A nanobody against a Spiroplasma BlaI/MecI/CopY family regulator

The starting design is a nanobody that meets its target, a BlaI/MecI/CopY family transcriptional regulator from Spiroplasma, with all three CDR loops. Every structure and outcome here comes from computation, not measurement.

Target sequence, possibly a single domain: MEQIKILEIINRWGYLNTEQIALLLNKNNATVDTLIRILNNKKLLRVDQLTRKNIYMLSSLGNRKLGKKSKSIRINYNELKHQDLLIKWLCQQNDIISYQTEKELKAESYREKGYPDLLVHYENKIMIIEFERTRKTKQRMRQKFDGLRHYCKSGYEVLFLVPNESMKKFVDEQIKIYNWKIAIFKTQIFNFEII

Starting nanobody: QVQLVESGGGVVQPGRSLRLSCAASGSISRILISGWYRQAPGKQRELVASITEPGDLINYADSVKGRFTISRDNSKNTMYLQMNSLKPEDTAVYYCYALILQEGYGRFRPVKNYWGQGTQVTVSS

A model of the two together, with the target as the first chain:
Amino acid sequence: MEQIKILEIINRWGYLNTEQIALLLNKNNATVDTLIRILNNKKLLRVDQLTRKNIYMLSSLGNRKLGKKSKSIRINYNELKHQDLLIKWLCQQNDIISYQTEKELKAESYREKGYPDLLVHYENKIMIIEFERTRKTKQRMRQKFDGLRHYCKSGYEVLFLVPNESMKKFVDEQIKIYNWKIAIFKTQIFNFEII
Amino acid sequence: QVQLVESGGGVVQPGRSLRLSCAASGSISRILISGWYRQAPGKQRELVASITEPGDLINYADSVKGRFTISRDNSKNTMYLQMNSLKPEDTAVYYCYALILQEGYGRFRPVKNYWGQGTQVTVSS
């Protein structure tokens, strides 16, 4: 049922706008908007209107429709662009079998820190995705590597997504300084100016 | 509705061997990762051994390399952990783990983690 799939993808990411739902489900925006209107009339969604685009999350009733316990979802406005870029990057990839979100990884592990933004499954490899939008201190970047090192297994690759050449140079330098020879690290510029 | 059931745990003296089994049942599409974790009292759950489906890549914790061997029998949907030269430090609850690709619609198929209930391994004189 198409309505259930929208509820499921929202539950999976916590909160999403129409464009993000359309990308993740491979549907056009008009179709998703129609389904969202139906779901809103059924009171299965909550809507946040503080930003230009409406952001949808599950209501208590929406969670019960999925057979799940209600959770208090709070939008992290500082992470909105971060999540948007991850979804757009993910949906441009052709070879991905599946993925796990940071939320899903946290739910299945006892670790408190060091979760990647995404863990992506390909036919021949597993890739950890980290989007570094703003410059961290060198110490915080090292702490990031320490967390990933604890999580990363033999045969995993780590891809840093960065917004521009300056950040690429910074991250490339930190990878070199950290000098962890077991992991394969890659850095890629991803277009930051998508609205 | 996938269930993972471990067996083969017990109490053994140091230097002896045990073989753990993990039988998977239910509607199983494709196992992307499978393996064994263990948790000693007061400690975090840690990876012991895993098989990643692409290329049948096997990973072992450093503390068990050369002593433990992971394997699987695809015809029975069963995974094994052969534990040789057991040490008191190996005492823990051992959990079977699988990441299984689900049926789904849309651009990407979902995955789901499954855990067994755990089996106790105790190594003491």
């Amino acid at each position: 049922m198409e309505q259930i799939k929208i509820l499921e993808i929202i539950n999976r990411w916590g909160y999403l706008n129409t464009e993000q739902i359309a990308l993740l489900l491979n549907k056009n925006n008009a179709t998703v908007d129609t389904l969202i209107r139906i779901l809103n009339n059924k009171k299965l969604l909550r809507v946040d209107q503080l930003t230009r685009k409406n952001i949808y999350m599950l209501s208590s009733l929406g969670n019960r429709k999925l057979g799940k316990k209600s959770k208090s979802i709070r939008i992290n406005y500082n992470e909105l662009k971060h999540q948007d870029l991850l979804i757009k990057w993910l949906c441009q990839q052709n070879d991905i079998i599946s993925y796990q979100t940071e939320k899903e990884l946290k739910a299945e592990s006892y670790r408190e820190k060091g979760y990647p933004d995404l863990l992506v499954h390909y036919e021949n490899k597993i890739m950890i995705i980290e989007f570094e939008r703003t410059r961290k201190t060198k110490q915080r970047m090292r702490q990031k590597f320490d967390g990933l090192r604890h999580y990363c297994k033999s045969g995993y690759e780590v891809l840093f997504l960065v917004p521009n050449e300056s950040m690429k140079k910074f991250v490339d330098e930190q990878i070199k300084i950290y000098n962890w020879k077991i992991a394969i690290f890659k850095t890629q510029i991803f277009n930051f100016e998508i609205i | 509705q996938v269930q993972l059931v471990e067996s083969g745990g017990g109490v053994v003296q140091p230097g002896r061997s045990l073989r753990l089994s993990c039988a998977a049942s239910g509607s199983i599409s494709r196992i992307l990762i499978s393996g064994w974790y263990r948790q000693a009292p007061g400690k975090q759950r840690e990876l012991v051994a895993s098989i990643t489906e692409p290329g049948d890549l096997i990973n072992y914790a450093d503390s068990v390399k050369g002593r433990f061997t992971i394997s699987r029998d695809n015809s029975k949907n069963t995974m094994y952990l052969q534990m040789n030269s057991l040490k008191p430090e190996d005492t823990a609850v051992y959990y079977c783990y699988a990441l299984i690709l689900q049926e789904g619609y849309g651009r990407f198929r979902p995955v789901k983690n499954y855990w067994g209930q755990g089996t106790q391994v105790t190594v003491s004189s």

Residues are numbered sequentially along each chain, with no antibody scheme. In the binder's CDR3, F108 nestles among target L90, C91, I96 and Y99, while R107 hydrogen-bonds to target L23, L24 and N26. In CDR1, R30 forms a salt bridge with target E123, and L32 and I33 lean on target H121. CDR2 lies across target N124, I126, K153 and G155. Each round mutates the best design so far, called the template, and is compared with it.

1. What happens with L57F and L99Q? The variant underperforms badly in silico. In the template, L57 in CDR2 rests on target G155, and L99 in CDR3 on target Q100. The mutations add a ring at one site and a polar amide at the other, but without a reliable pose neither can be singled out.

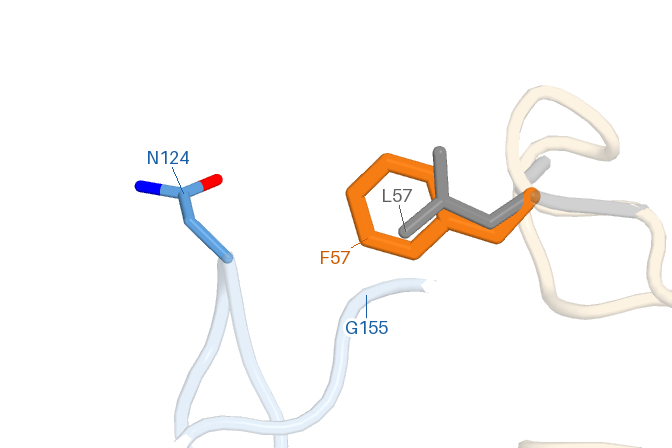
L57F, laid onto the template's pose near target N124 and G155, with the old side chain gray, the new one orange and target residues blue. In every panel, a dashed line is a polar contact in that particular model; the description keeps to bonds found in a majority of the models.

2. How do T52D, P54A and L57E fare? They fall far short of the template in silico, and their placement is uncertain. These CDR2 residues originally touch target I126, N124 and G155, respectively. Putting two acids on largely nonpolar contacts may be costly, as may losing proline's rigidity.

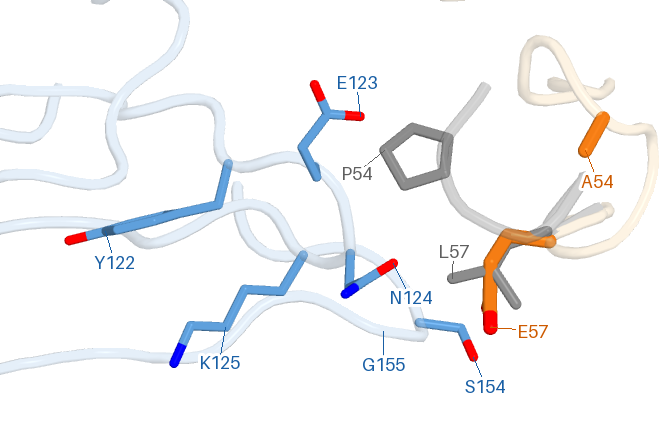
P54A and L57E, laid onto the template's pose beside target Y122 to K125, S154 and G155.

3. And L32F, N59R and G106R, one in each loop? This design underperforms by a wide margin in silico. Binder L32 sits on target H121, N59 on target K153, and G106 grazes target L25. All three grow, and R59 would bring positive charge toward a lysine. Crowding or repulsion is plausible, though no dependable pose emerges to show either.

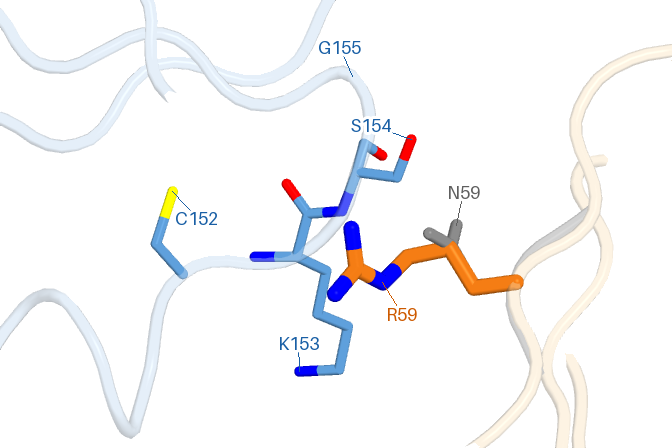
N59R, laid onto the template's pose next to target C152, K153, S154 and G155.

4. What comes of L57H with N113R? The pair underperforms in silico. Histidine replaces the leucine on target G155, and arginine replaces the CDR3 asparagine against target E108. Arginine could in principle pair with that glutamate, but the model cannot place the binder with confidence.

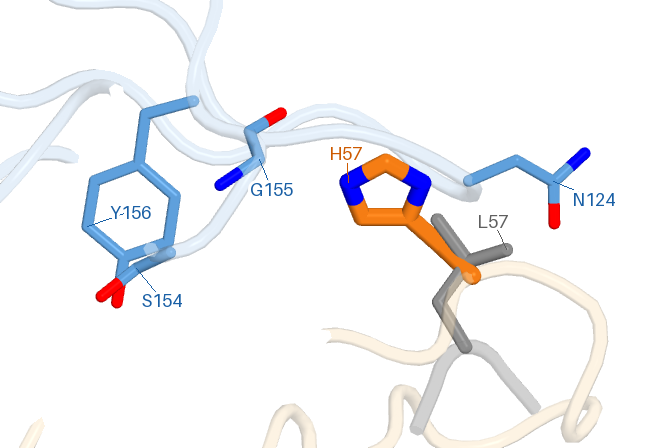
L57H with target N124, S154, G155 and Y156.

5. Where do P54H, F108V and R109L lead? They too underperform in silico, with no settled pose. Binder P54 touches target N124, and R109 makes a backbone hydrogen bond with target S98. Valine probably cannot fill the hydrophobic pocket that binder F108 occupies, although the other mutations may contribute.

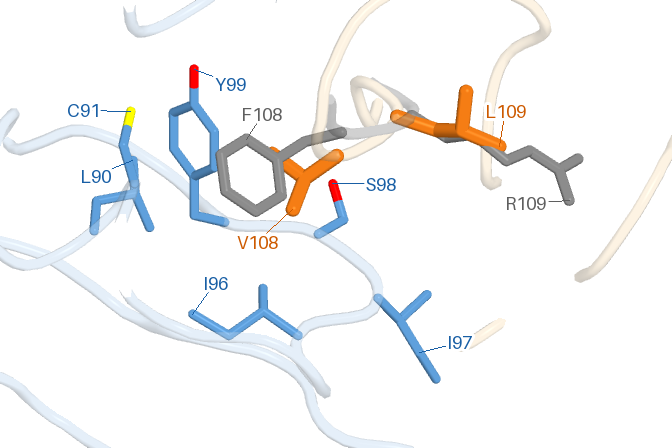
F108V and R109L among target L90, C91 and I96 to Y99.

6. What about P54T, L99V and Y105S? The variant is level with the template in silico. Binder T54 gives up target N124 and only brushes E123, while binder V99 still meets target Q100. In CDR3, S105 swaps tyrosine's packing on target K5 for a hydrogen bond to it. Small gains and losses may cancel, and the template stays.

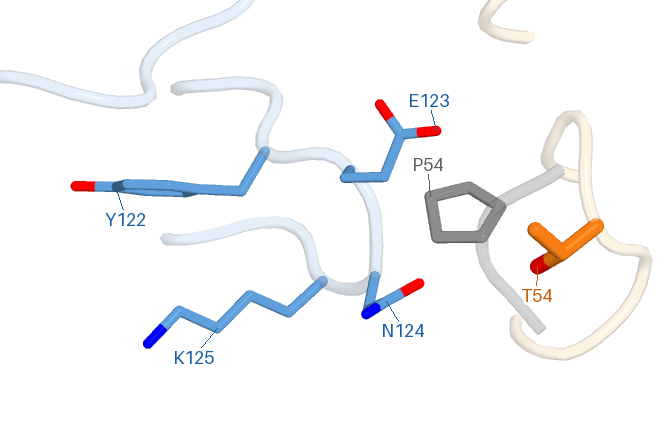
P54T beside target Y122, E123, N124 and K125.

7. How does the design respond to Y105F and F108L? It underperforms severely in silico, and its position becomes unclear. Binder residue 105, beside target K5, loses only a hydroxyl, and it has just tolerated serine. Suspicion therefore falls on binder 108, where leucine may not match a flat ring's fit against target L90, C91, I96 and Y99.

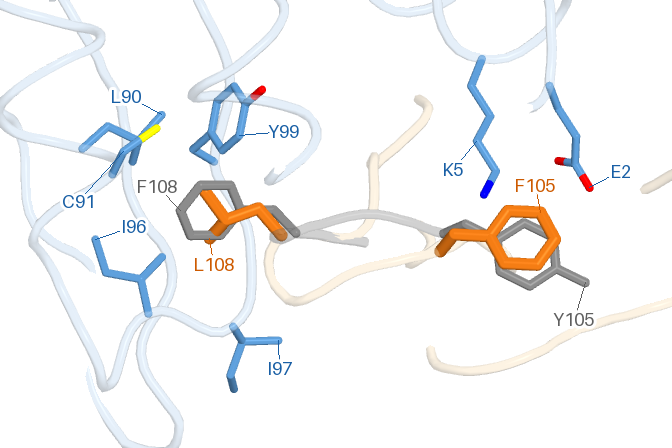
F108L and Y105F with target E2, K5, L90, C91, I96, I97 and Y99.

8. What do R30T and P110I do? In silico, they underperform the template. Threonine cannot reproduce the salt bridge from binder R30 to target E123, whereas P110 in CDR3 scarcely reaches target R12 and S98. The charge pair seems the likelier loss, but there is no trustworthy pose to check.

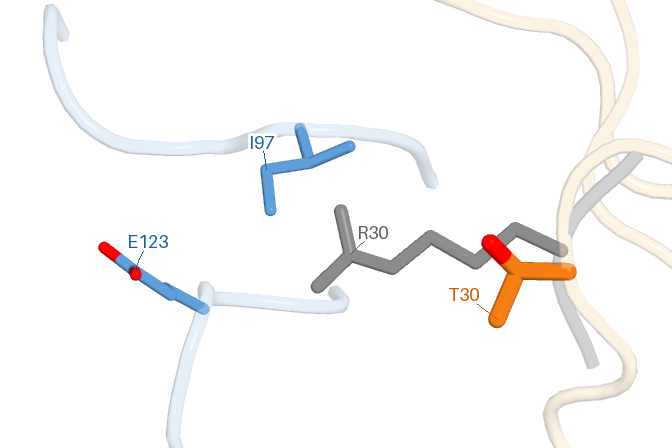
R30T near target I97 and E123.

9. What follows from I33E and L99K? The variant outperforms in silico and becomes the template. Binder residue 33 leaves target H121 to form a salt bridge with target K153 and a hydrogen bond with Y156. Binder K99 keeps its packing on target Q100, adds a hydrogen bond to it, and pairs with target E108. Each new charge finds an opposite one, which probably explains the gain. Binder N59 and R109 also pick up hydrogen bonds to target S154 and I97.

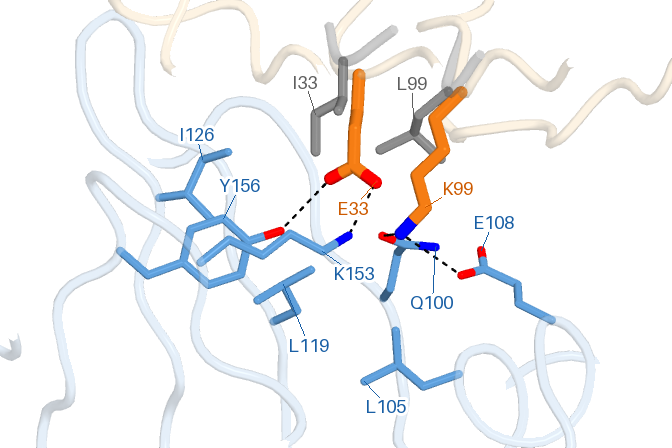
L99K and I33E with target Q100, L105, E108, L119, I126, K153 and Y156.

10. How do L32Y, R109K and P110I compare? They outperform the template in silico, and all are carried forward. Binder Y32 keeps target H121, reaches I126 and hydrogen-bonds to the Y122 backbone. Binder K109 retains the backbone pairing with target I97 and now packs there, but loses the bond to S98. Binder I110 stays marginal. Tyrosine's longer reach may help, though the credit cannot be divided.

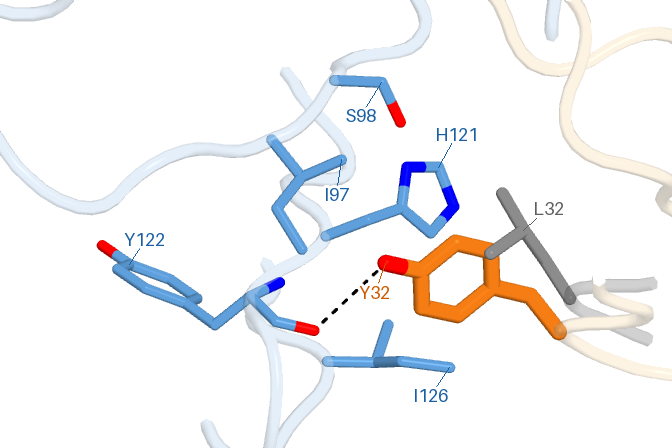
L32Y with target I97, S98, H121, Y122 and I126.

11. What is the effect of Y32L, L57Y and I58P? The design roughly matches the template in silico and is not kept. Binder L32 retreats to target H121 alone, and P58 in CDR2 loses a backbone hydrogen bond to target S154. Binder Y57 covers target S154 and G155 as leucine does, so a ring can fit here. The lost bonds are either dispensable or offset elsewhere.

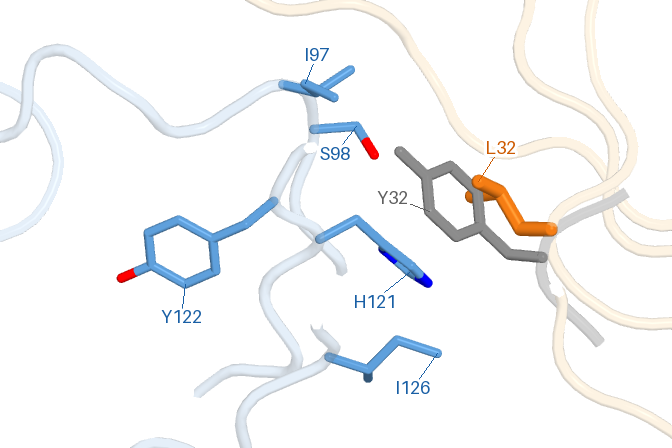
Y32L with target I97, S98, H121, Y122 and I126.

12. And S50R with L101P? In silico there is little to choose between this variant and the template, which stays. In CDR2, serine hardly reaches target K153, while R50 hydrogen-bonds to target H150 and S154. In CDR3, P101 abandons leucine's contact with target I97, and binder Y32 also loses target Y122 and I126. The exchange appears to be even.

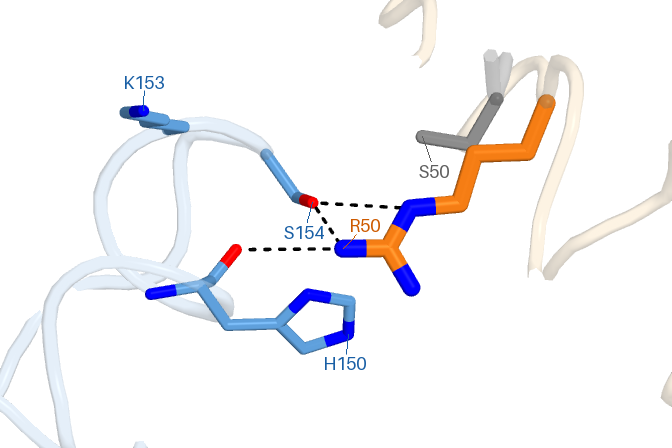
S50R with target H150, K153 and S154.

13. How do T52V and E53I turn out? The pair outperforms in silico, giving a new template. Binder V52 forfeits threonine's hydrogen bond to the target S154 backbone but packs on G155 as well as Y156, suggesting that a small nonpolar group suits this spot. Binder E53 only skims target I126, and I53 makes no lasting contact, so any benefit there is unexplained.

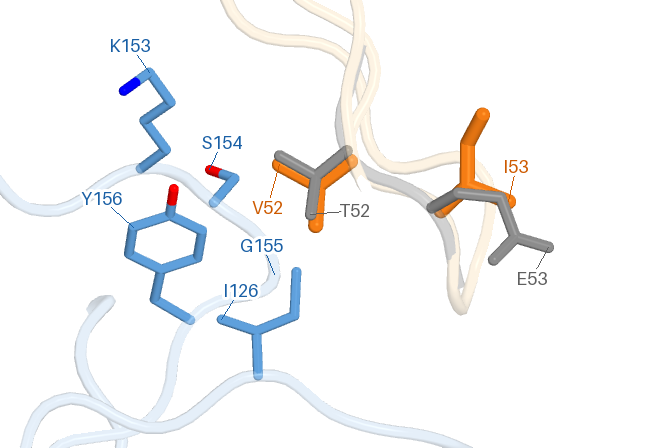
T52V and E53I with target I126 and K153 to Y156.

14. What results from S29L, L57V and Y105S? Together they outperform the template in silico and replace it. Binder residue 29 in CDR1 has no stable contact before or after, V57 keeps target S154 and G155, and S105 keeps target K5 while losing E8. Elsewhere, binder E33, K99 and V111 gain packing on target Y156, L119 and Q100, respectively. The smaller side chains may let the loops settle closer.

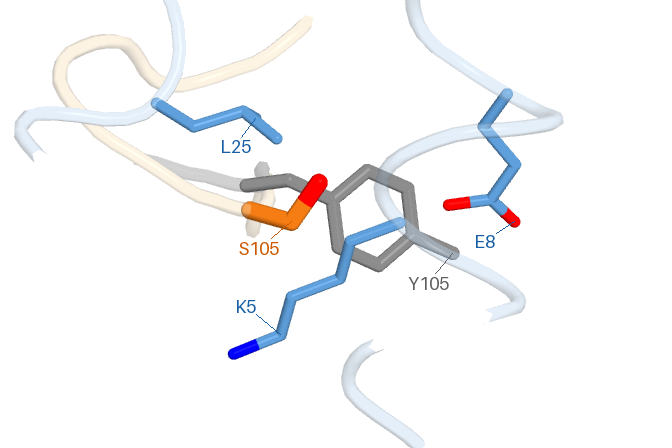
Y105S with target K5, E8 and L25.

15. What happens with R30K and V111P? The variant underperforms heavily in silico. Binder K30 preserves arginine's salt bridge and hydrogen bond with target E123. In CDR3, P111 keeps valine's packing on target Q100 and H121 and adds S98 and Y99, but loses the backbone hydrogen bond to S98. Proline has no amide hydrogen to offer that strand, making it the likelier cause.

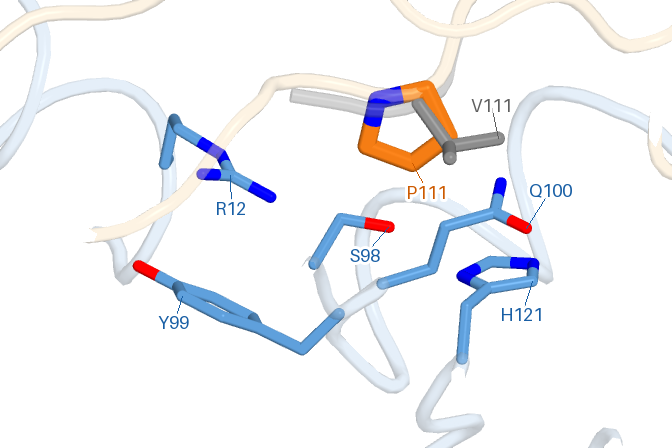
V111P with target R12, S98, Y99, Q100 and H121.

16. Where do Y32S, V57L and S105Y leave the design? It underperforms in silico. Binder S32 hydrogen-bonds to target H121 but surrenders tyrosine's contacts with Y122 and I126. Binder L57 touches the same residues as valine, and Y105 regains target E8. Serine may be too small at 32, but undoing two mutations from round 14 could also matter.

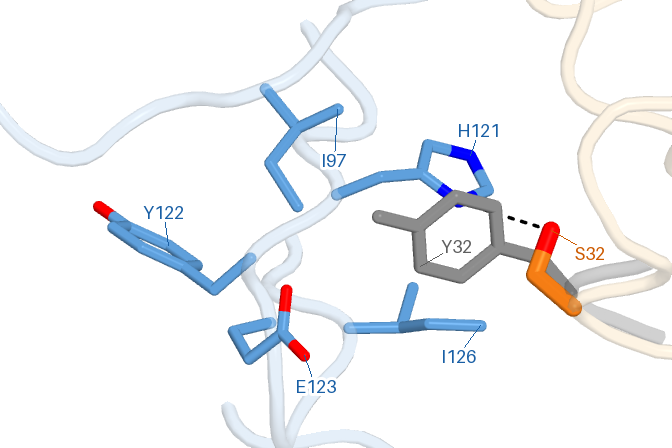
Y32S with target I97, H121, Y122, E123 and I126.

17. What about Y32F, D56N and K99L? This combination underperforms the template in silico. Binder F32 packs on target I97 and H121, losing Y122 and I126. Binder L99 moves from target L119 to H121, and both it and binder N113 lose hydrogen bonds to target Q100. Residue 56 in CDR2 stays out of steady contact. Since leucine at 32 is tolerated without bonding to Y122, the losses around Q100 may weigh more.

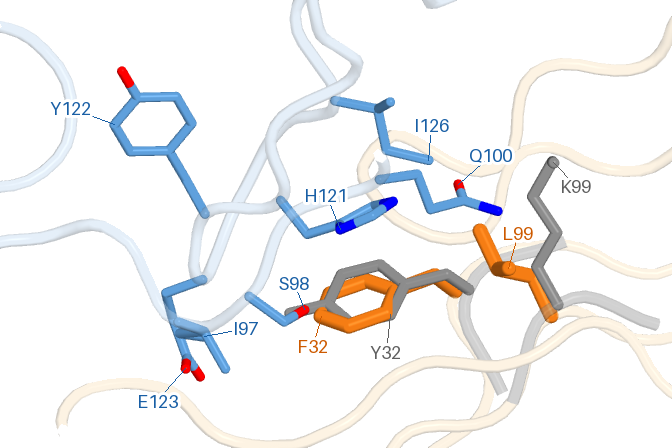
Y32F and K99L with target I97, S98, Q100, H121 to E123 and I126.

The best design is the one from round 14. It far outperforms the start in silico and has a confidently predicted interface. It carries S29L, L32Y, I33E, T52V, E53I, L57V, L99K, Y105S, R109K and P110I.

Final nanobody: QVQLVESGGGVVQPGRSLRLSCAASGSILRIYESGWYRQAPGKQRELVASIVIPGDVINYADSVKGRFTISRDNSKNTMYLQMNSLKPEDTAVYYCYAKILQEGSGRFKIVKNYWGQGTQVTVSS

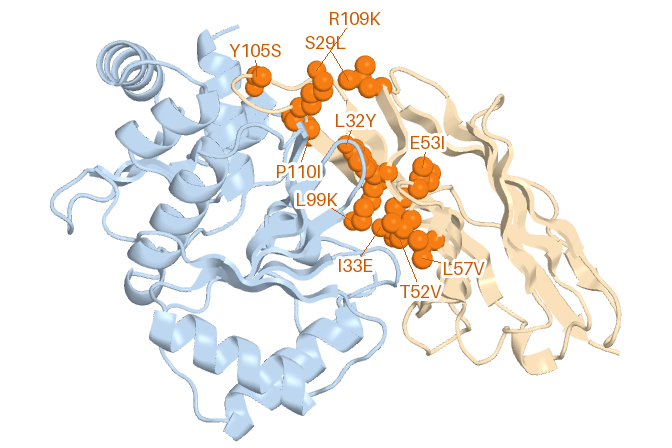
The final complex, with the target pale blue, the binder pale orange and side chains that differ from the start as orange spheres.

What does this target want from a binder? Every mutation was tested in company, so individual preferences remain inferences. In CDR3, the predictions favor phenylalanine at 108 for the pocket of target L90, C91, I96 and Y99, with R107 bonding to target L23, L24 and N26. They favor backbone hydrogen bonds from binder 109 and 111 to the target strand at I97 and S98, and lysine at 99 to bond with target Q100.

In CDR1, they favor R30 opposite target E123, E33 opposite target K153 and Y156, and tyrosine at 32 over target H121, though leucine is tolerated. In CDR2, they favor compact nonpolar residues at 52 and 57 against target S154 to Y156, with N59 bonding to S154. A small serine suffices at binder 105.

The predictions argue against shrinking binder F108, placing proline at 111, putting acids at 52 and 57, or facing target K153 with arginine at 59.